# Substitutions in a minibinder against Arachidicoccus DNA-deoxyinosine glycosylase

Target, DNA-deoxyinosine glycosylase from Arachidicoccus: MLIETHPHAPFLPQPLKALIMGSFPGRTSTLSTDPDNNWFYSAKRNQLWKILEKVFDQPLTNQKVKAAVLSAYGIGIVDILLQVQRLKMSNADQDLKIIAYNDQAIGQILKHYPCVSVCFTSRFVEKHFKYCFPDYPHTVLLPSPSPRYARLSLDQKAEIYKKILLGA

Starting binder: MTQKELLDKAAKETRKLFKEFEDYKAEYYYLNENSALITFKKDDKSYVVYVSFEKKGGKLYITIVLLKDGKIYEKEVEV

Computed backbone of the complex, before any changes:
């Protein structure tokens, strides 16, 4: 199985107040050639952008708009994994063999922004972040933007995301 | 053209859209080779503009995107 390298550099607006942290892009998004849909969380079934549309009360129609709105609120995006092997034809985190962490890039981010709120999109991400950065205190767990996490509705997820990302 | 020259033009185009920014200071933050931010600041107010650069058909374009007063503004300009 091929080793996949993360296709996106971290997105880090200035000033940086919060950092949404995921694991690794889904298989279809790492194969996409559409520039408007070749970004973080571009998989059709992932709910992140739908949740964020409700948080910001704005349509997030393309990558440029997503970047502009995130930048207006000081929200960045980075993933904890740099290189993986997929053990199955699935997007599940449990089906990833971790080849390399993105800890050098993230370490530089945390050094430059020592108070940034690191917001995990799953317990898988939280576990691996704490393995890499056990002493970093500014962390919070978000409800997963995966449709497999159906315990909360989109509106309920958006309410929680808004409180955590915007400090409401 | 350099990224600075492209951002100078992007700042000028943004001030055409919103005359109030004529009194704001513009600060540039370079994201990567194809995108940057312009932060317009005055007193306690600031606005962040996302700027992207794209070659299409041998021509260079600047796109500015701004969230202001609950609305998204987007403008593309040929350089």

All structures and outcomes here are computational predictions, untested by experiment.

## V65D and L67I

The V65D/L67I mutant is set against the baseline, initially the starting binder, and its predicted binding is far inferior. Binder V65 originally rests against target K64, V65 and A68, and binder L67 against target Q58, A72 and Y73. The mutant cannot be placed reliably. Burying aspartate against a largely nonpolar helix is plausibly costly, although neither substitution is isolated.

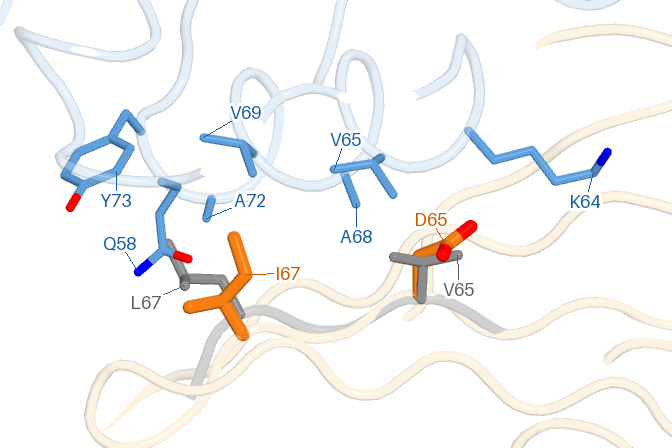
L67I and V65D overlaid on the baseline pose near target K64, V65, A68 and Y73, with old side chains gray, new ones orange and target residues blue. Only one of the repeated predictions is pictured each time, with dashes for its possible hydrogen bonds; some don't hold up in repeat predictions, and the text doesn't count them.

## L37I and I72Q

Introducing L37I and I72Q sharply lowers predicted affinity. In the baseline, binder L37 meets target P13 and S71, while binder I72 covers target Q58, V65 and V69. No dependable pose emerges. Glutamine may suit the target valines poorly, but the altered branching at binder position 37 could also contribute.

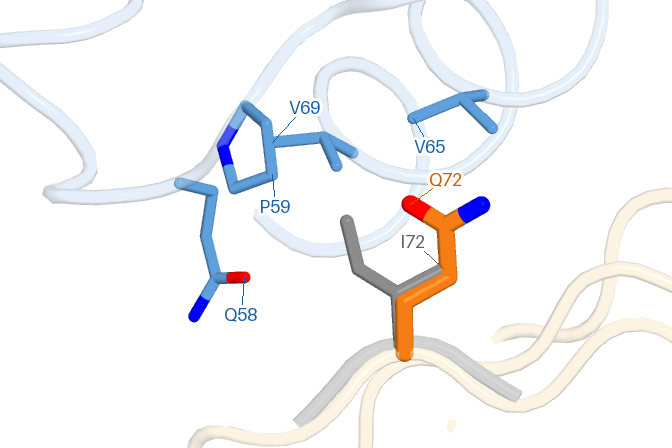
I72Q overlaid on the baseline pose beside target Q58, V65 and V69.

## L37M and E74V

With L37M and E74V, the binder is predicted to bind far more weakly than the baseline. Flexible methionine replaces the leucine at target P13 and S71, and valine removes a charge that only grazes target N62, K64 and V65. The resulting pose is uncertain, and either change could be responsible.

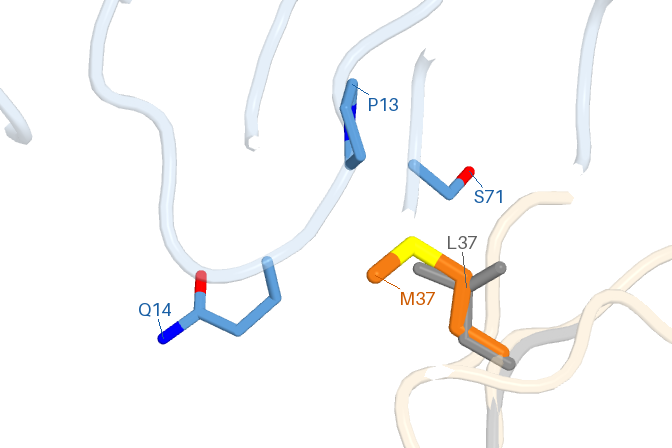
L37M overlaid on the baseline pose near target P13, Q14 and S71.

## L37F

Compared with the baseline, L37F shows far inferior computed binding. Phenylalanine retains the leucine's contacts with target P13 and S71 and also reaches target F11. Binder L31 now meets F11 too, and binder Y50 hydrogen-bonds to target Q63. These gains do not explain the decline; the ring may simply fit less comfortably than leucine.

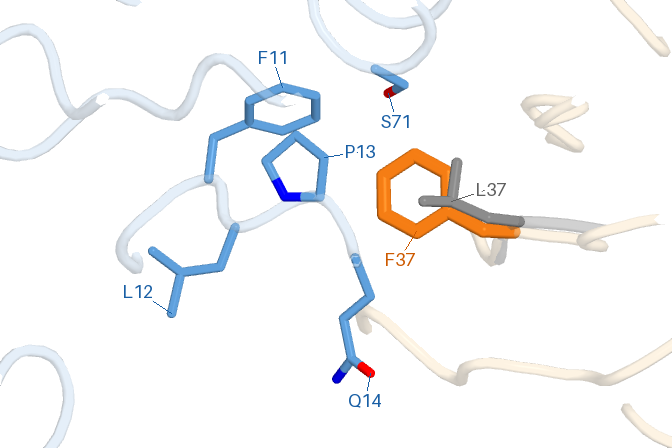
L37F beside target F11, P13 and S71.

## T39H

Introducing T39H raises predicted affinity. The threonine, on the binder's second strand, only brushes target Q14, whereas histidine hydrogen-bonds to that residue's backbone. Binder V48 also gains contact with target A72. The longer polar side chain probably helps by reaching an accessible backbone group in the target loop. This mutant becomes the baseline.

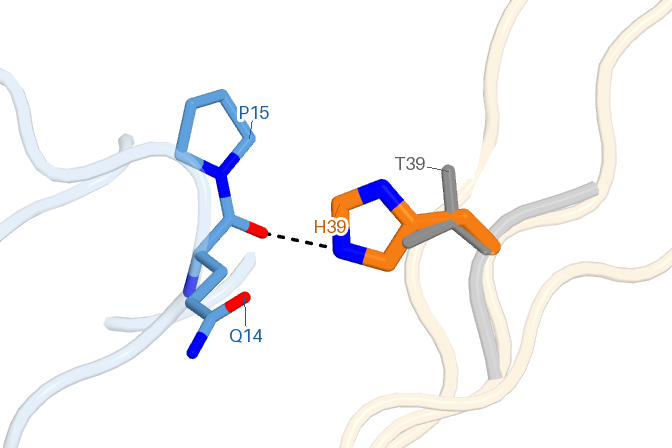
T39H beside target Q14 and P15.

## L31V

The L31V mutant is expected to bind much more weakly than the baseline. Binder L31, on the first strand, lies only loosely against target F11, L12 and P13, yet with valine no reliable complex is obtained. Such light contacts do not readily account for so large an effect.

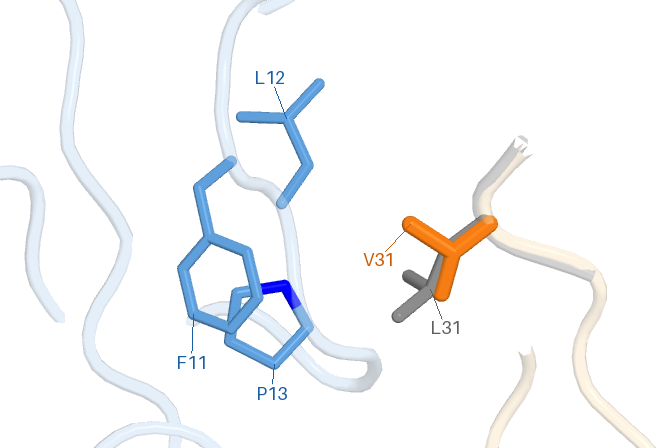
L31V near target F11, L12 and P13.

## S52A and L66I

Set against the baseline, S52A/L66I has superior predicted binding. Alanine lies against target K64, as serine did, while binder position 66 makes no persistent target contact with either side chain. A methyl group may suit the lysine's aliphatic stem, and isoleucine may favor the binder's strand conformation, but their contributions cannot be separated. Both substitutions join T39H in the baseline.

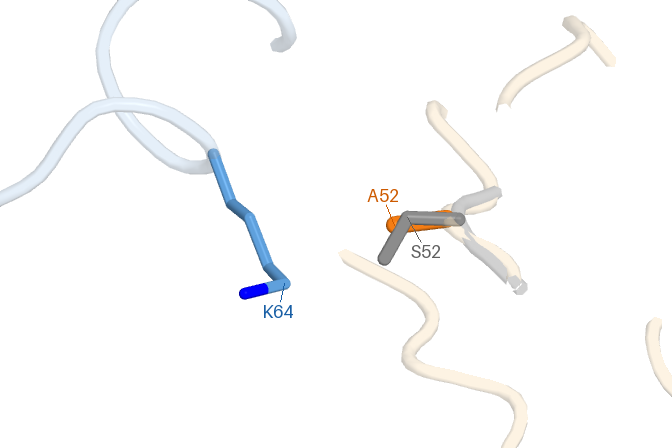
S52A beside target K64.

## L37F and H39F

Together, L37F and H39F greatly reduce computed affinity. The pose shifts, and binder F37 keeps the contact with target S71 but loses P13. Binder F39 cannot reproduce the histidine's hydrogen bond and merely skims target Q14. Because L37F was already unfavorable alone, the cost of losing that bond is unclear.

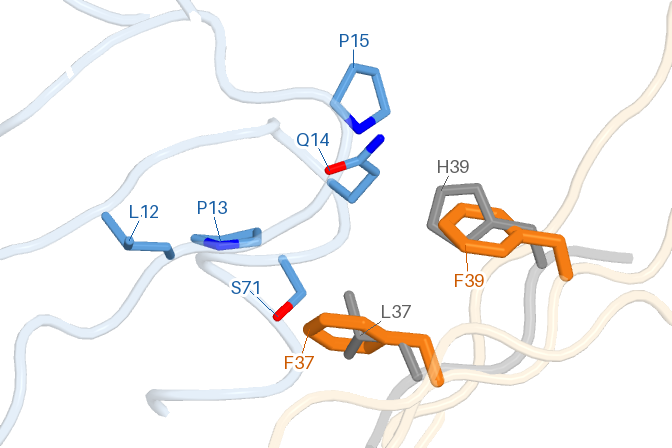
L37F and H39F near target P13, Q14 and S71.

## I72Y

The binder carrying I72Y is predicted to bind far more weakly than the baseline. Isoleucine on the fifth strand fits against target Q58, V65 and V69, whereas tyrosine leaves the pose unresolved. This patch appears to prefer a compact aliphatic group to a large ring with a polar tip.

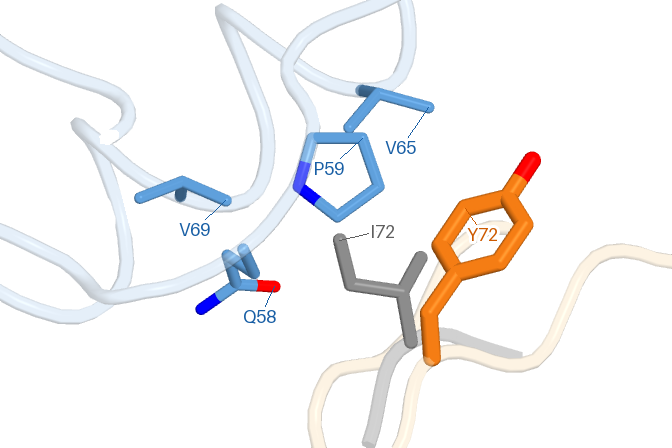
I72Y overlaid on the baseline pose beside target Q58, V65 and V69.

## V48T

In predicted binding, V48T is essentially indistinguishable from the baseline. Valine contacts target S71 and A72; threonine, in a shifted pose, contacts target P13 and S71 and hydrogen-bonds to the Q14 backbone. Binder Y29 leaves target Q14 to meet L12 and hydrogen-bond to the P10 backbone. Binder L31 gains target F11, while binder L37 loses target P13 and S71. Gains and losses seem to cancel, and the baseline keeps valine.

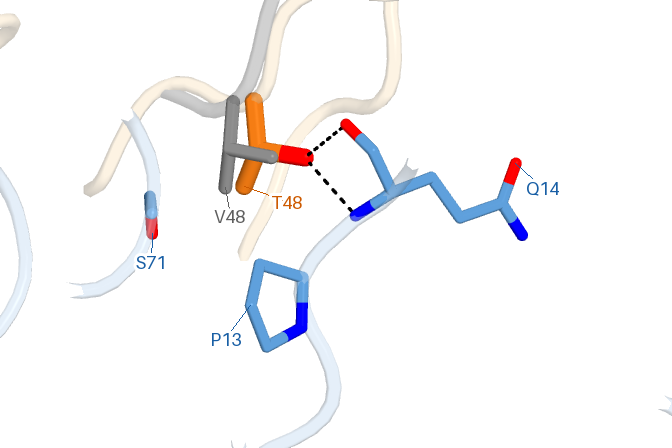
V48T near target P13, Q14 and S71, with the old binder overlaid on the new pose.

## I72S

Introducing I72S lowers predicted affinity substantially. Serine loses the isoleucine's contact with target V69 and scarcely reaches target Q58 and V65. Target Q58 also loses its contact with binder L67 and its hydrogen bond to the backbone of binder G70. Taken with I72Y, this suggests that both size and nonpolar character matter here.

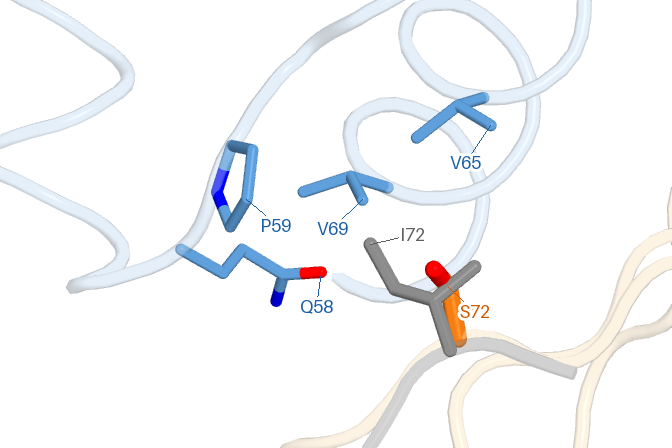
I72S beside target Q58, V65 and V69.

## Y50T

The Y50T mutant is expected to bind far more weakly than the baseline. The tyrosine, on the binder's third strand, spreads across target K64, A67 and A68, and with threonine no credible pose is found. The small target alanines probably leave room that a broad ring fills and a short side chain cannot.

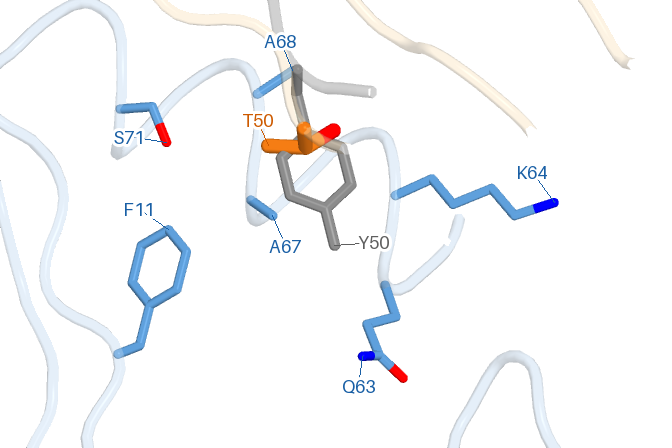
Y50T near target K64, A67 and A68.

## A52G and L67M

Relative to the baseline, A52G/L67M shows far inferior modelled binding. Glycine gives up the alanine's contact with target K64, while methionine retains the leucine's contacts with target Q58 and Y73 and adds V69. Both changes increase flexibility, and glycine often destabilizes strands, so either may contribute.

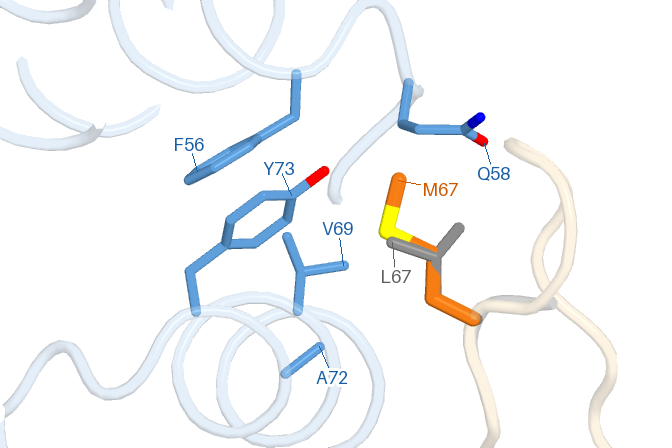
L67M beside target Q58, V69 and Y73.

## E54D

Introducing E54D leaves predicted affinity about the same. Aspartate preserves the glutamate's salt bridge with target K64, presumably because the flexible lysine accommodates a shorter partner. The baseline retains glutamate.

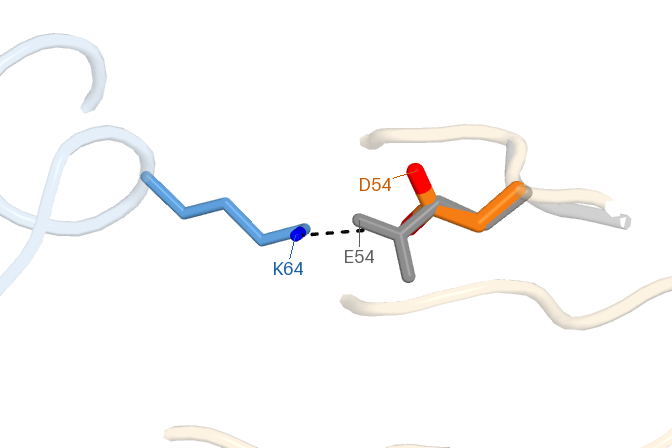
E54D beside target K64.

## L37V and H39T

With L37V and H39T, predicted binding is much weaker than in the baseline. Valine loses the leucine's contact with target P13 and only grazes target Q14 and S71. Restoring threonine removes the hydrogen bond to the target Q14 backbone and leaves no lasting contact. Both side chains seem too short, though their effects are not separated.

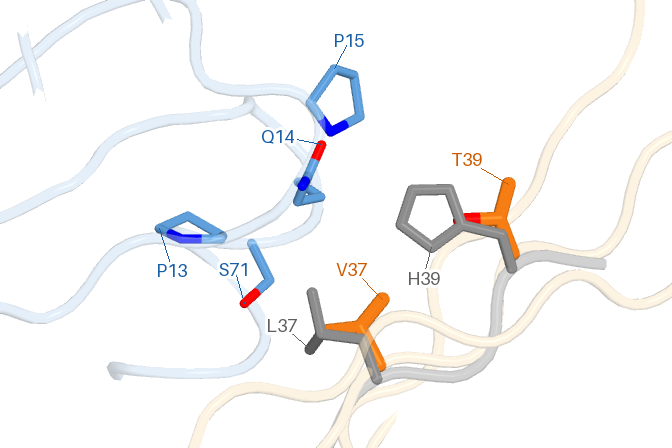
L37V and H39T near target P13, Q14 and S71.

## Y50F and E74A

The Y50F/E74A mutant compares very unfavorably with the baseline in computed binding. Phenylalanine keeps the tyrosine's contacts with target K64, A67 and A68. Alanine loses the glutamate's marginal contacts with target N62, K64 and V65, and binder V65 parts from target K64. These modest changes explain little, though the missing hydroxyl or the missing charge near the lysine could matter.

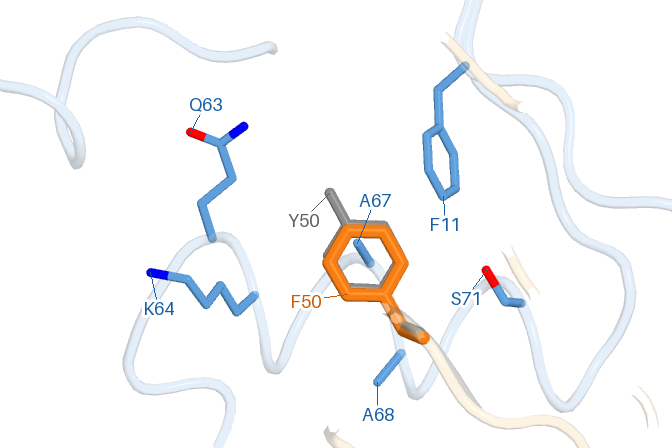
Y50F beside target K64, A67 and A68.

## L67W and I72D

Introducing L67W and I72D greatly lowers predicted affinity. Bulky tryptophan replaces the leucine at target Q58 and Y73, and aspartate replaces the isoleucine at target Q58, V65 and V69. The binder has no well-defined placement. Crowding and a charge facing the target valines are both plausible causes.

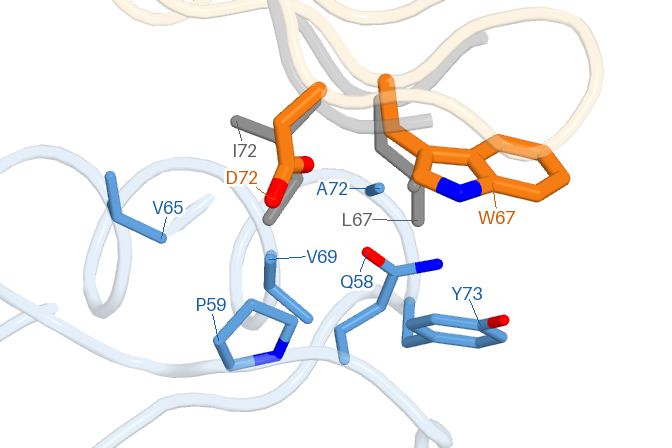
L67W and I72D overlaid on the baseline pose near target Q58, V65, V69 and Y73.

## L37I and L67Y

The L37I/L67Y mutant is predicted to bind far more weakly than the baseline. Isoleucine preserves the contacts with target P13 and S71. Tyrosine keeps target Q58 and Y73, adds V69 and hydrogen-bonds to the backbone of target F56, but the backbone of binder G70 loses its bond to target Q58. The ring may disturb that loop, although a cost from L37I cannot be excluded.

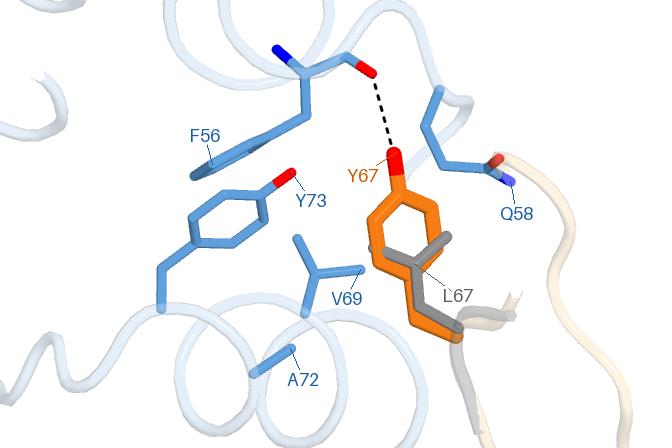
L67Y near target F56, Q58, V69 and Y73.

## Final design and target preferences

The best design carries T39H, S52A and L66I. Its interface is confidently modelled, and its predicted binding is far better than that of the starting binder.

Final binder: MTQKELLDKAAKETRKLFKEFEDYKAEYYYLNENSALIHFKKDDKSYVVYVAFEKKGGKLYITIVILKDGKIYEKEVEV

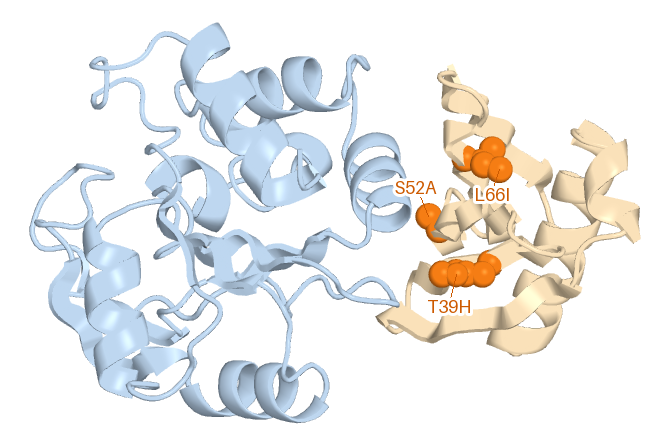
The final complex, with the target pale blue, the binder pale orange and side chains that differ from the start as orange spheres.

The predictions favor a mostly nonpolar binder sheet laid across the target helix from K64 to Y73. Binder Y50 supplies a broad ring over target A67 and A68, while binder V65, L67 and I72 provide aliphatic cover for target V65, A68, V69 and Y73. Isoleucine is clearly preferred to serine or tyrosine at binder position 72. Around target K64, the favored arrangement has binder A52 and T63 against the lysine and an acid, glutamate or aspartate, at binder position 54.

At the target's P13–Q14 loop, the predictions favor binder L37, which also reaches target S71, and binder H39 as a hydrogen-bond partner for the backbone, with binder Y29 alongside. Binder position 48 accepts valine or, with a shifted pose, threonine. At the other edge, the backbone of binder G70 bonds to target Q58, an interaction lost in some unfavorable mutants.

The predictions discourage shortening binder Y50 or L31 and placing a ring at binder position 37 or 72. Mutants that add charge to the nonpolar face, replace binder L67 or remove binder E74 also fare poorly, although each carries a second substitution. Additional contacts do not by themselves ensure stronger predicted binding.